Client: The target is a helix-turn-helix transcriptional regulator from Morganella morganii.

Target sequence: MSLNQSDRMSLNKSAGALIRDLRKKKKISGEVLAGFVGVTQQQISRYERGETELTLGKLQEIAGFLGLSFWQFTDLLYSYHIKYINKK

Starting nanobody, numbered sequentially along the chain: QVQLQESGGGLVQAGDSLRLSCAASGRSFSVYAMGWFRQAPGKEREFVAASGLTLKYADSVKGRFTISRNNAKNTVYLQMNSLKPEDTAVYYCVAIVVDLSSSSSDLDLRGYWGQGTQVTVSS

Computed backbone of the complex, before any changes:
């Protein structure tokens, strides 16, 4: 597999971590988020652990329930991702 | 800071209808989305319906339940038709609200739960 696959897996984990951290800060349970975006709670958990990829539309919907536009989410994701790839 | 109050629960017969209401109250907020969950005795809480960007329904209630909102009253409704004994549960209102007292450039959203209202459907 290519370096691009490794980068995508790392980005998925950063996005999942950001979703989880924002959700917890706003006191929105995984159960509530799952219901409002039309997926199972298990699927939210998989997104948050970076175990599956999000479509752009689903990401936009999730970001909205976390108080962010799609573009605000991607700005934070960039910052979050840089922190993750620099961690030891 | 924001409180949710459900009403409209009760004891009914299979095939009957009920309408649940949930009103959000407090200071300096607006409602982003509202929805309903339910928990039957001995079961995990499950999603029922939500009114957010779009309307969402659990498969088990599609075609029988209808969610609606009155934004001026910060109130969500759940019209429950063709009730079945398996609809027996405590129904919980959930709201995602914007805190208007914040001066942040980002939306300051917060989740709240109501206390629940009992719906009992006898056969």
């Amino acid at each position: 597999m290519s370096l691009n696959q490794s980068d995508r897996m790392s980005l998925n984990k950063s996005a999942g971590a950001l979703i989880r951290d924002l959700r917890k800060k706003k006191k929105i349970s995984g159960e509530v988020l799952a219901g409002f975006v039309g997926v199972t709670q298990q699927q939210i958990s998989r997104y948050e652990r970076g175990e599956t990829e999000l479509t752009l539309g689903k990401l936009q919907e999730i970001a909205g329930f976390l108080g962010l536009s799609f573009w605000q989410f991607t700005d934070l994701l960039y910052s979050y991702h840089i922190k993750y790839i620099n961690k030891k | 800071q924001v409180q949710l109050q459900e009403s409209g629960g009760g004891l009914v017969q299979a095939g009957d209808s009920l309408r649940l209401s949930c009103a959000a109250s407090g200071r300096s907020f607006s409602v982003y989305a509202m929805g309903w969950f339910r928990q039957a005795p001995g079961k995990e809480r499950e999603f029922v319906a939500a009114s957010g960007l779009t309307l969402k329904y659990a498969d088990s209630v599609k075609g029988r339940f209808t969610i609606s909102r009155n934004n001026a009253k910060n109130t969500v409704y759940l019209q429950m038709n063709s009730l079945k004994p398996e609809d027996t549960a405590v129904y919980y209102c959930v709201a995602i609200v914007v805190d208007l007292s914040s001066s942040s450039s980002d939306l300051d959203l917060r989740g709240y739960w109501g206390q629940g209202t009992q719906v009992t459907v006898s056969s």

Consultant: All structures and changes in binding here come from computation, not measurement.

Client: The first variant is G35→R/T54→V. Nanobody G35, in CDR1, grazes target F36, and T54, in CDR2, grazes target E61.

Consultant: It is predicted to bind worse, so the starting design remains the reference. No reliable pose emerges. Arginine may not fit where glycine sat, but either replacement could be responsible.

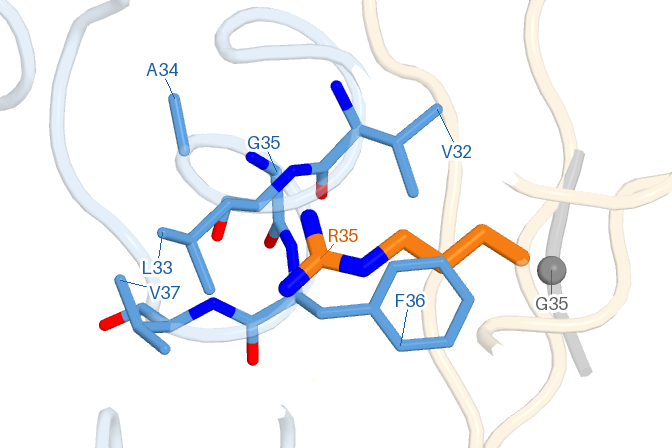
G35→R overlaid on the earlier pose near target V32, G35 and F36, with the old residue gray, the new orange and the target blue. In every panel, a dashed line is a polar contact in that particular model; only those that persist from model to model count as bonds in the text.

Client: What about G35→V/R110→Y? In CDR3, R110 lies against target K27, which is also positive.

Consultant: That is a large predicted loss, with no convincing pose. Any relief from charge repulsion may be outweighed by crowding at nanobody position 35, though the two effects can't be separated.

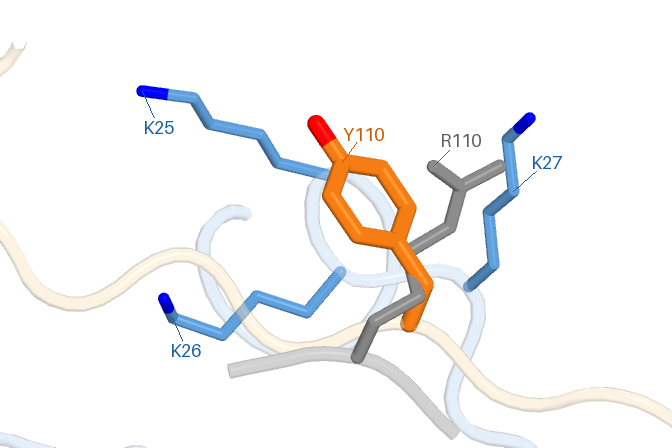
R110→Y beside target K25, K26 and K27.

Client: And S105→R, at a CDR3 serine with no lasting target contact?

Consultant: It is predicted to be neutral and isn't kept. Arginine finds no steady partner either.

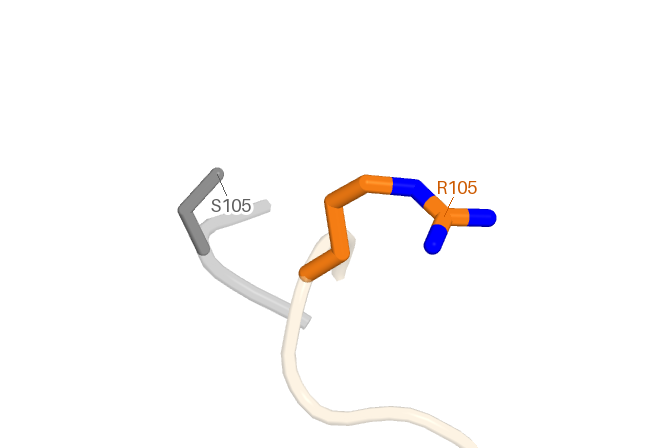
S105→R, with no target residue near enough to show.

Client: G111, in CDR3, forms a backbone-to-backbone hydrogen bond with target K26. What does G111→R do?

Consultant: It is predicted to diminish binding sharply, and the model can't place the nanobody with confidence. A long, positive side chain may be unwelcome beside target K26 and K27.

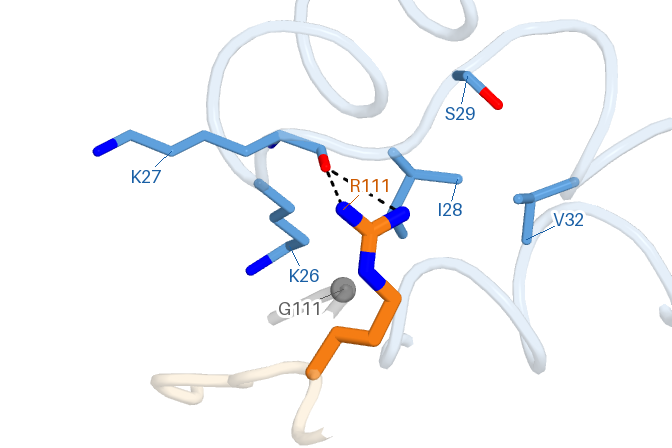
G111→R near target K26, K27 and S29.

Client: Take K56→R/L107→H. K56, in CDR2, touches target F36, V37 and G38 and makes a salt bridge with E61. L107, in CDR3, rests on target G67.

Consultant: This variant is predicted to bind better and becomes the reference. R56 keeps the salt bridge and hydrogen-bonds to the backbone of target F36, despite the positive K58 nearby. H107 makes a backbone hydrogen bond to target K26, and nanobody I96 now reaches target F36. The added hydrogen bonds plausibly help, but neither replacement can take sole credit.

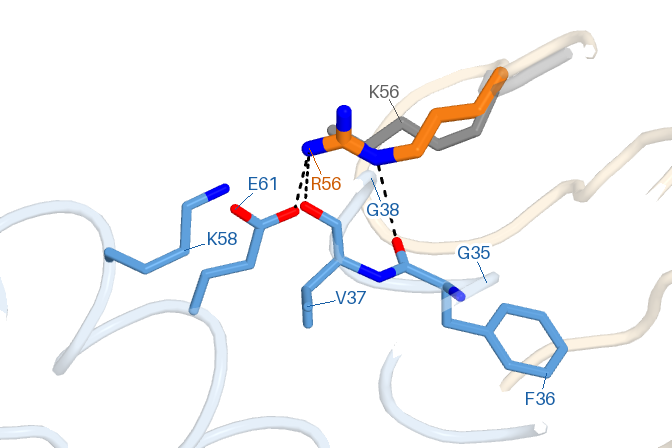
K56→R among target F36, V37, G38, K58 and E61.

Client: How about Y32→W/V94→K? Y32, in CDR1, contacts target G64 and F65 and hydrogen-bonds to the G64 backbone. V94, in CDR3, meets target V32 and F36.

Consultant: It is much less likely to bind, by the model, and has no dependable pose. Burying lysine's charge against a hydrophobic patch is probably costly, and the bulkier tryptophan could contribute.

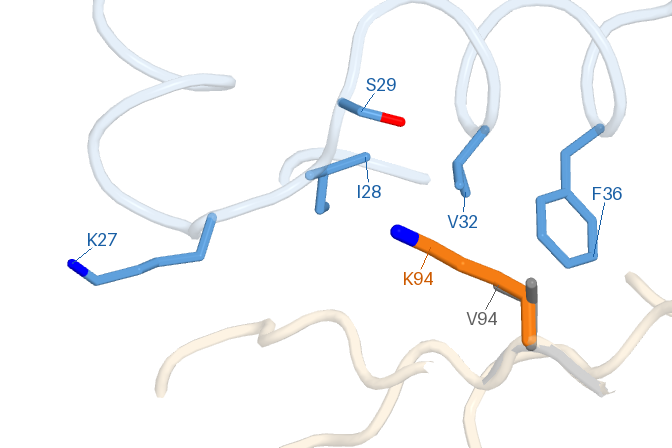
V94→K overlaid on the earlier pose near target I28, V32 and F36.

Client: And Y32→N/L53→I? Besides changing that tyrosine, it replaces a CDR2 leucine that brushes target F65.

Consultant: Predicted binding is about the same, so the reference stands. N32 only skims target G64 and F65, and I53 skims G64. Nanobody I96 loses target F36, and L109 loses target F65. The contacts don't explain why this costs so little.

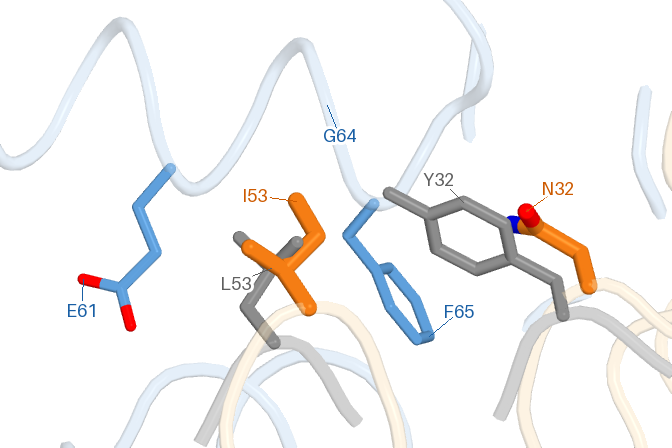
Y32→N/L53→I near target E61, G64 and F65.

Client: Then Y32→N/A33→I, where A33 in CDR1 sits against target F36?

Consultant: This pair is predicted to be strongly deleterious, leaving no trustworthy pose. Since N32 is tolerated alongside I53, the likelier cause is isoleucine crowding target F36.

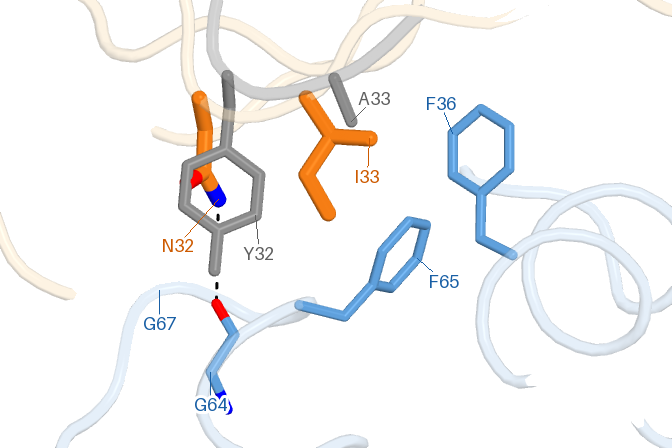
Y32→N/A33→I near target F36, G64 and F65.

Client: What of L53→R/R56→Y? L53 has its light touch on target F65, while R56 bonds to target E61 and the F36 backbone.

Consultant: Little change is predicted, and neither is adopted. R53 leans on target G64. Y56 lies along target F36, V37 and G38 and hydrogen-bonds to E61, which may offset the lost salt bridge. Elsewhere, nanobody L109 trades target F65 for K26, and Y32 and R45 lose some packing.

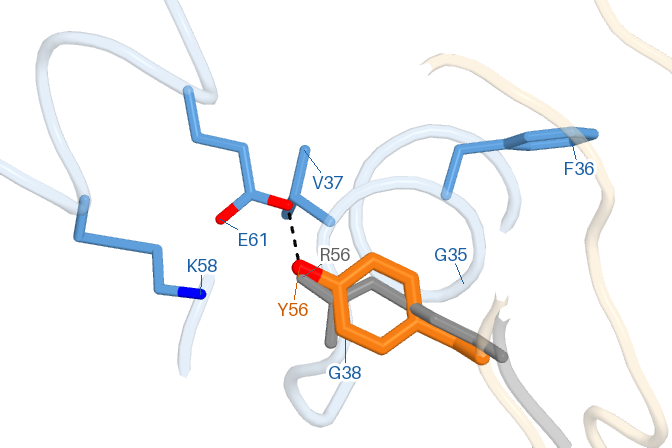
R56→Y among target F36, V37, G38 and E61.

Client: I96, in CDR3, nestles against target I28, F36 and F65. What happens with I96→W?

Consultant: It is predicted to bind far worse, and no pose is convincing. Tryptophan suits hydrophobic surroundings, but is probably too large for this space.

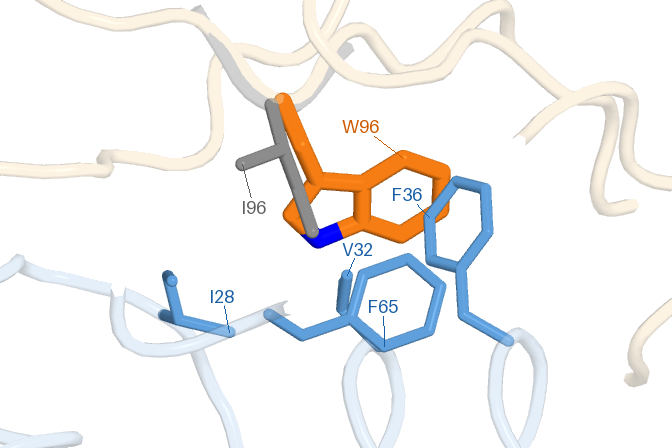
I96→W overlaid on the earlier pose among target I28, V32, F36 and F65.

Client: What about G111→E, at the glycine whose backbone bonds to target K26?

Consultant: It is predicted to boost binding and joins the reference. E111 rests against target I28 and V32 and hydrogen-bonds to both the side chain and backbone of S29. Nanobody L109 gains target K26, while Y32, R45 and V94 lose some packing. Glutamate accepts hydrogen bonds where arginine mainly donates them, and the nearby target lysines may favor its negative charge.

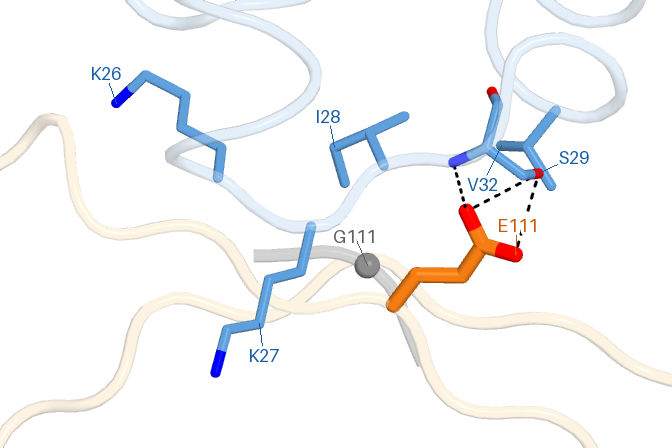
G111→E near target K26, I28, S29 and V32.

Client: And E111→L, at that glutamate touching target I28, S29 and V32?

Consultant: A large predicted loss, so glutamate stays. Leucine still meets target I28 and V32 but can't hydrogen-bond to S29, and nanobody I96 loses its contact with I28 and V32. This suggests that the carboxylate matters more than filling the space.

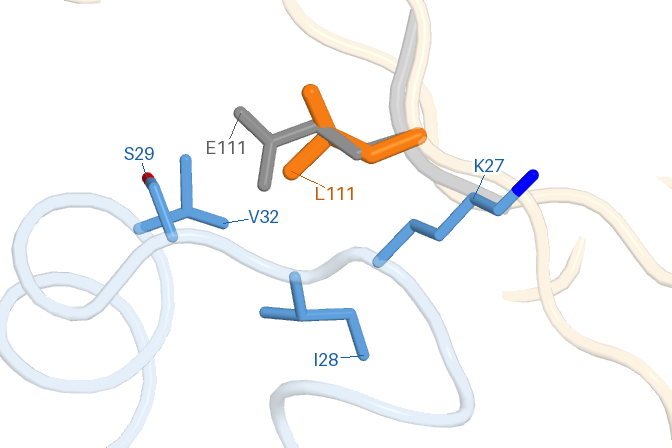
E111→L near target I28, S29 and V32.

Client: In the reference, CDR3's L109 touches target K26 and L66. How does L109→V fare?

Consultant: It is predicted to be beneficial and is carried forward. Valine keeps those contacts and adds target G67. Nanobody Y32, A33 and V94 gain packing on target G64, F65 and V32 respectively, although Y32 loses its hydrogen bond and I96 lacks contact with target V32. The shorter side chain may let the surfaces settle together more closely.

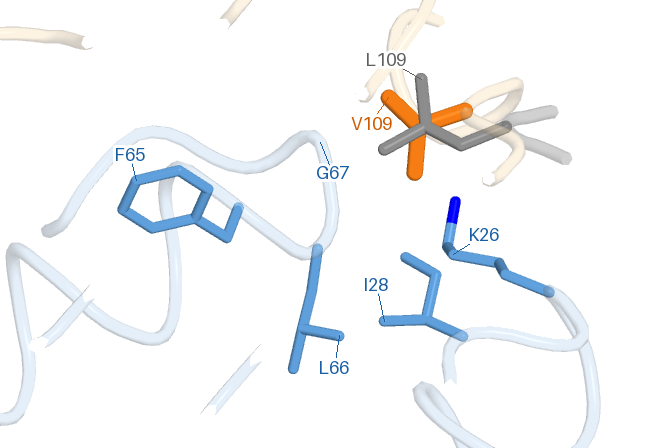
L109→V among target K26, F65, L66 and G67.

Client: What about T54→S? That CDR2 threonine now has no steady target contact.

Consultant: Predicted binding barely moves, so threonine remains. Serine doesn't engage the target either.

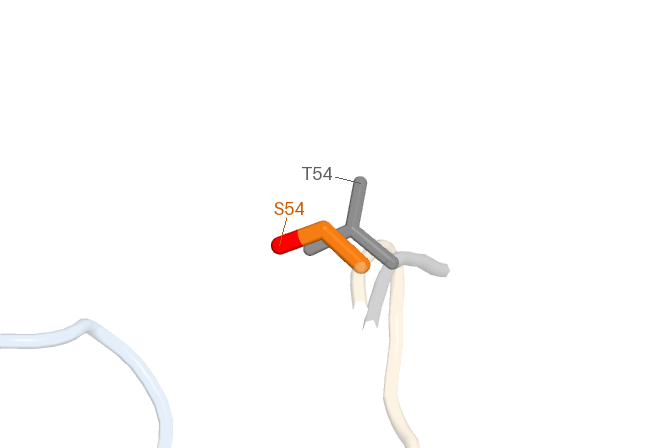
T54→S, with no target residue within drawing range.

Client: And Y32→F, with the tyrosine now lying on target G64 and F65?

Consultant: It is about as likely to bind, by the model, and isn't retained. Phenylalanine covers the same residues, so the hydroxyl seems dispensable.

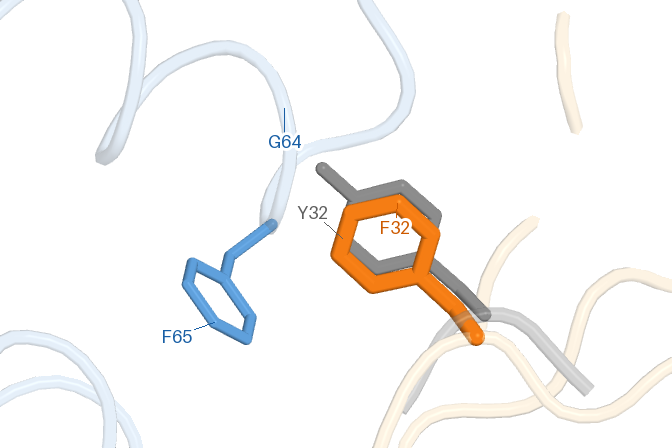
Y32→F against target G64 and F65.

Client: How does R56→Y do alone? Arginine now hydrogen-bonds to the backbone of target F36 and V37, touches G38 and pairs with E61.

Consultant: It is predicted to be neutral, so arginine stays. Tyrosine covers target F36, V37 and G38 and hydrogen-bonds to E61 and the V37 backbone, while nanobody I96 regains target F65. Packing and hydrogen bonds apparently make up for the salt bridge, perhaps helped by removing the repulsion with target K58.

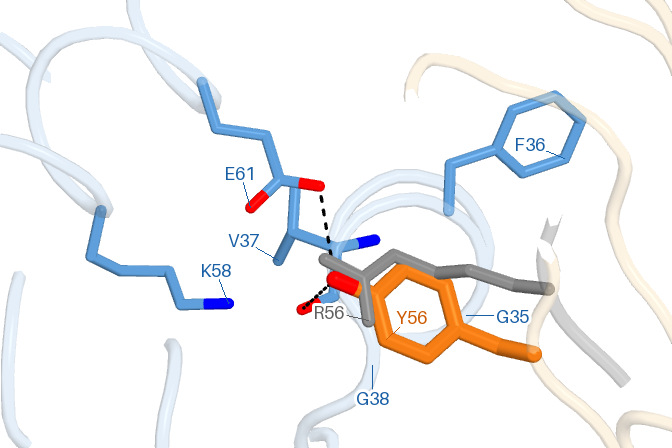
R56→Y near target F36, V37, K58 and E61.

Client: Which design is best overall?

Consultant: The one carrying K56→R/L107→H/L109→V/G111→E. It is predicted to bind far better than the start, with a confidently modelled interface.

Final sequence: QVQLQESGGGLVQAGDSLRLSCAASGRSFSVYAMGWFRQAPGKEREFVAASGLTLRYADSVKGRFTISRNNAKNTVYLQMNSLKPEDTAVYYCVAIVVDLSSSSSDHDVREYWGQGTQVTVSS

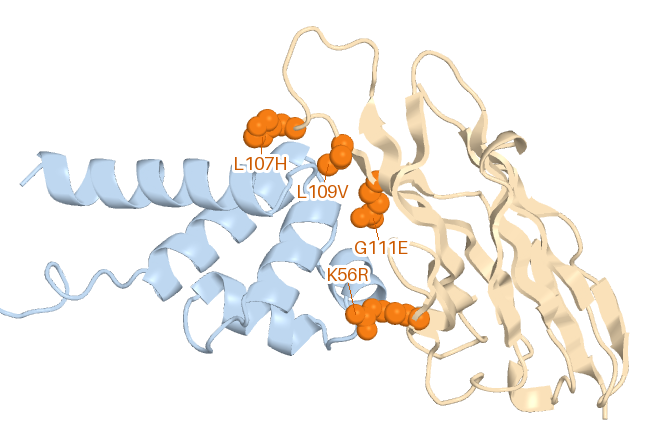
The final complex, with the target pale blue, the nanobody pale orange and side chains that differ from the start as orange spheres.

Client: So what does this target want from a binder?

Consultant: The predictions favor compact hydrophobic side chains against target I28, V32, F36 and F65, supplied by nanobody A33, A50, V94 and I96. Valine is preferred to leucine at nanobody position 109, beside target L66 and G67. Framework F37, F47 and W113 add packing, and R45 pairs with target E31, though these positions aren't varied here.

Around that core, the model favors polar partners. Nanobody position 111 does best with glutamate bonding to target S29. Position 56 takes arginine or tyrosine, reaching target E61 and the backbone around V37. Nanobody H107 bonds to target K26 and D106 to Q72, although neither contribution is isolated. Nanobody positions 32, 53, 54 and 105 tolerate the comparatively neutral changes described.

The predictions argue against tryptophan at nanobody position 96 and arginine or leucine at 111. On the weaker evidence of paired replacements, they also discourage enlarging nanobody A33 or G35, or burying a charge at 94.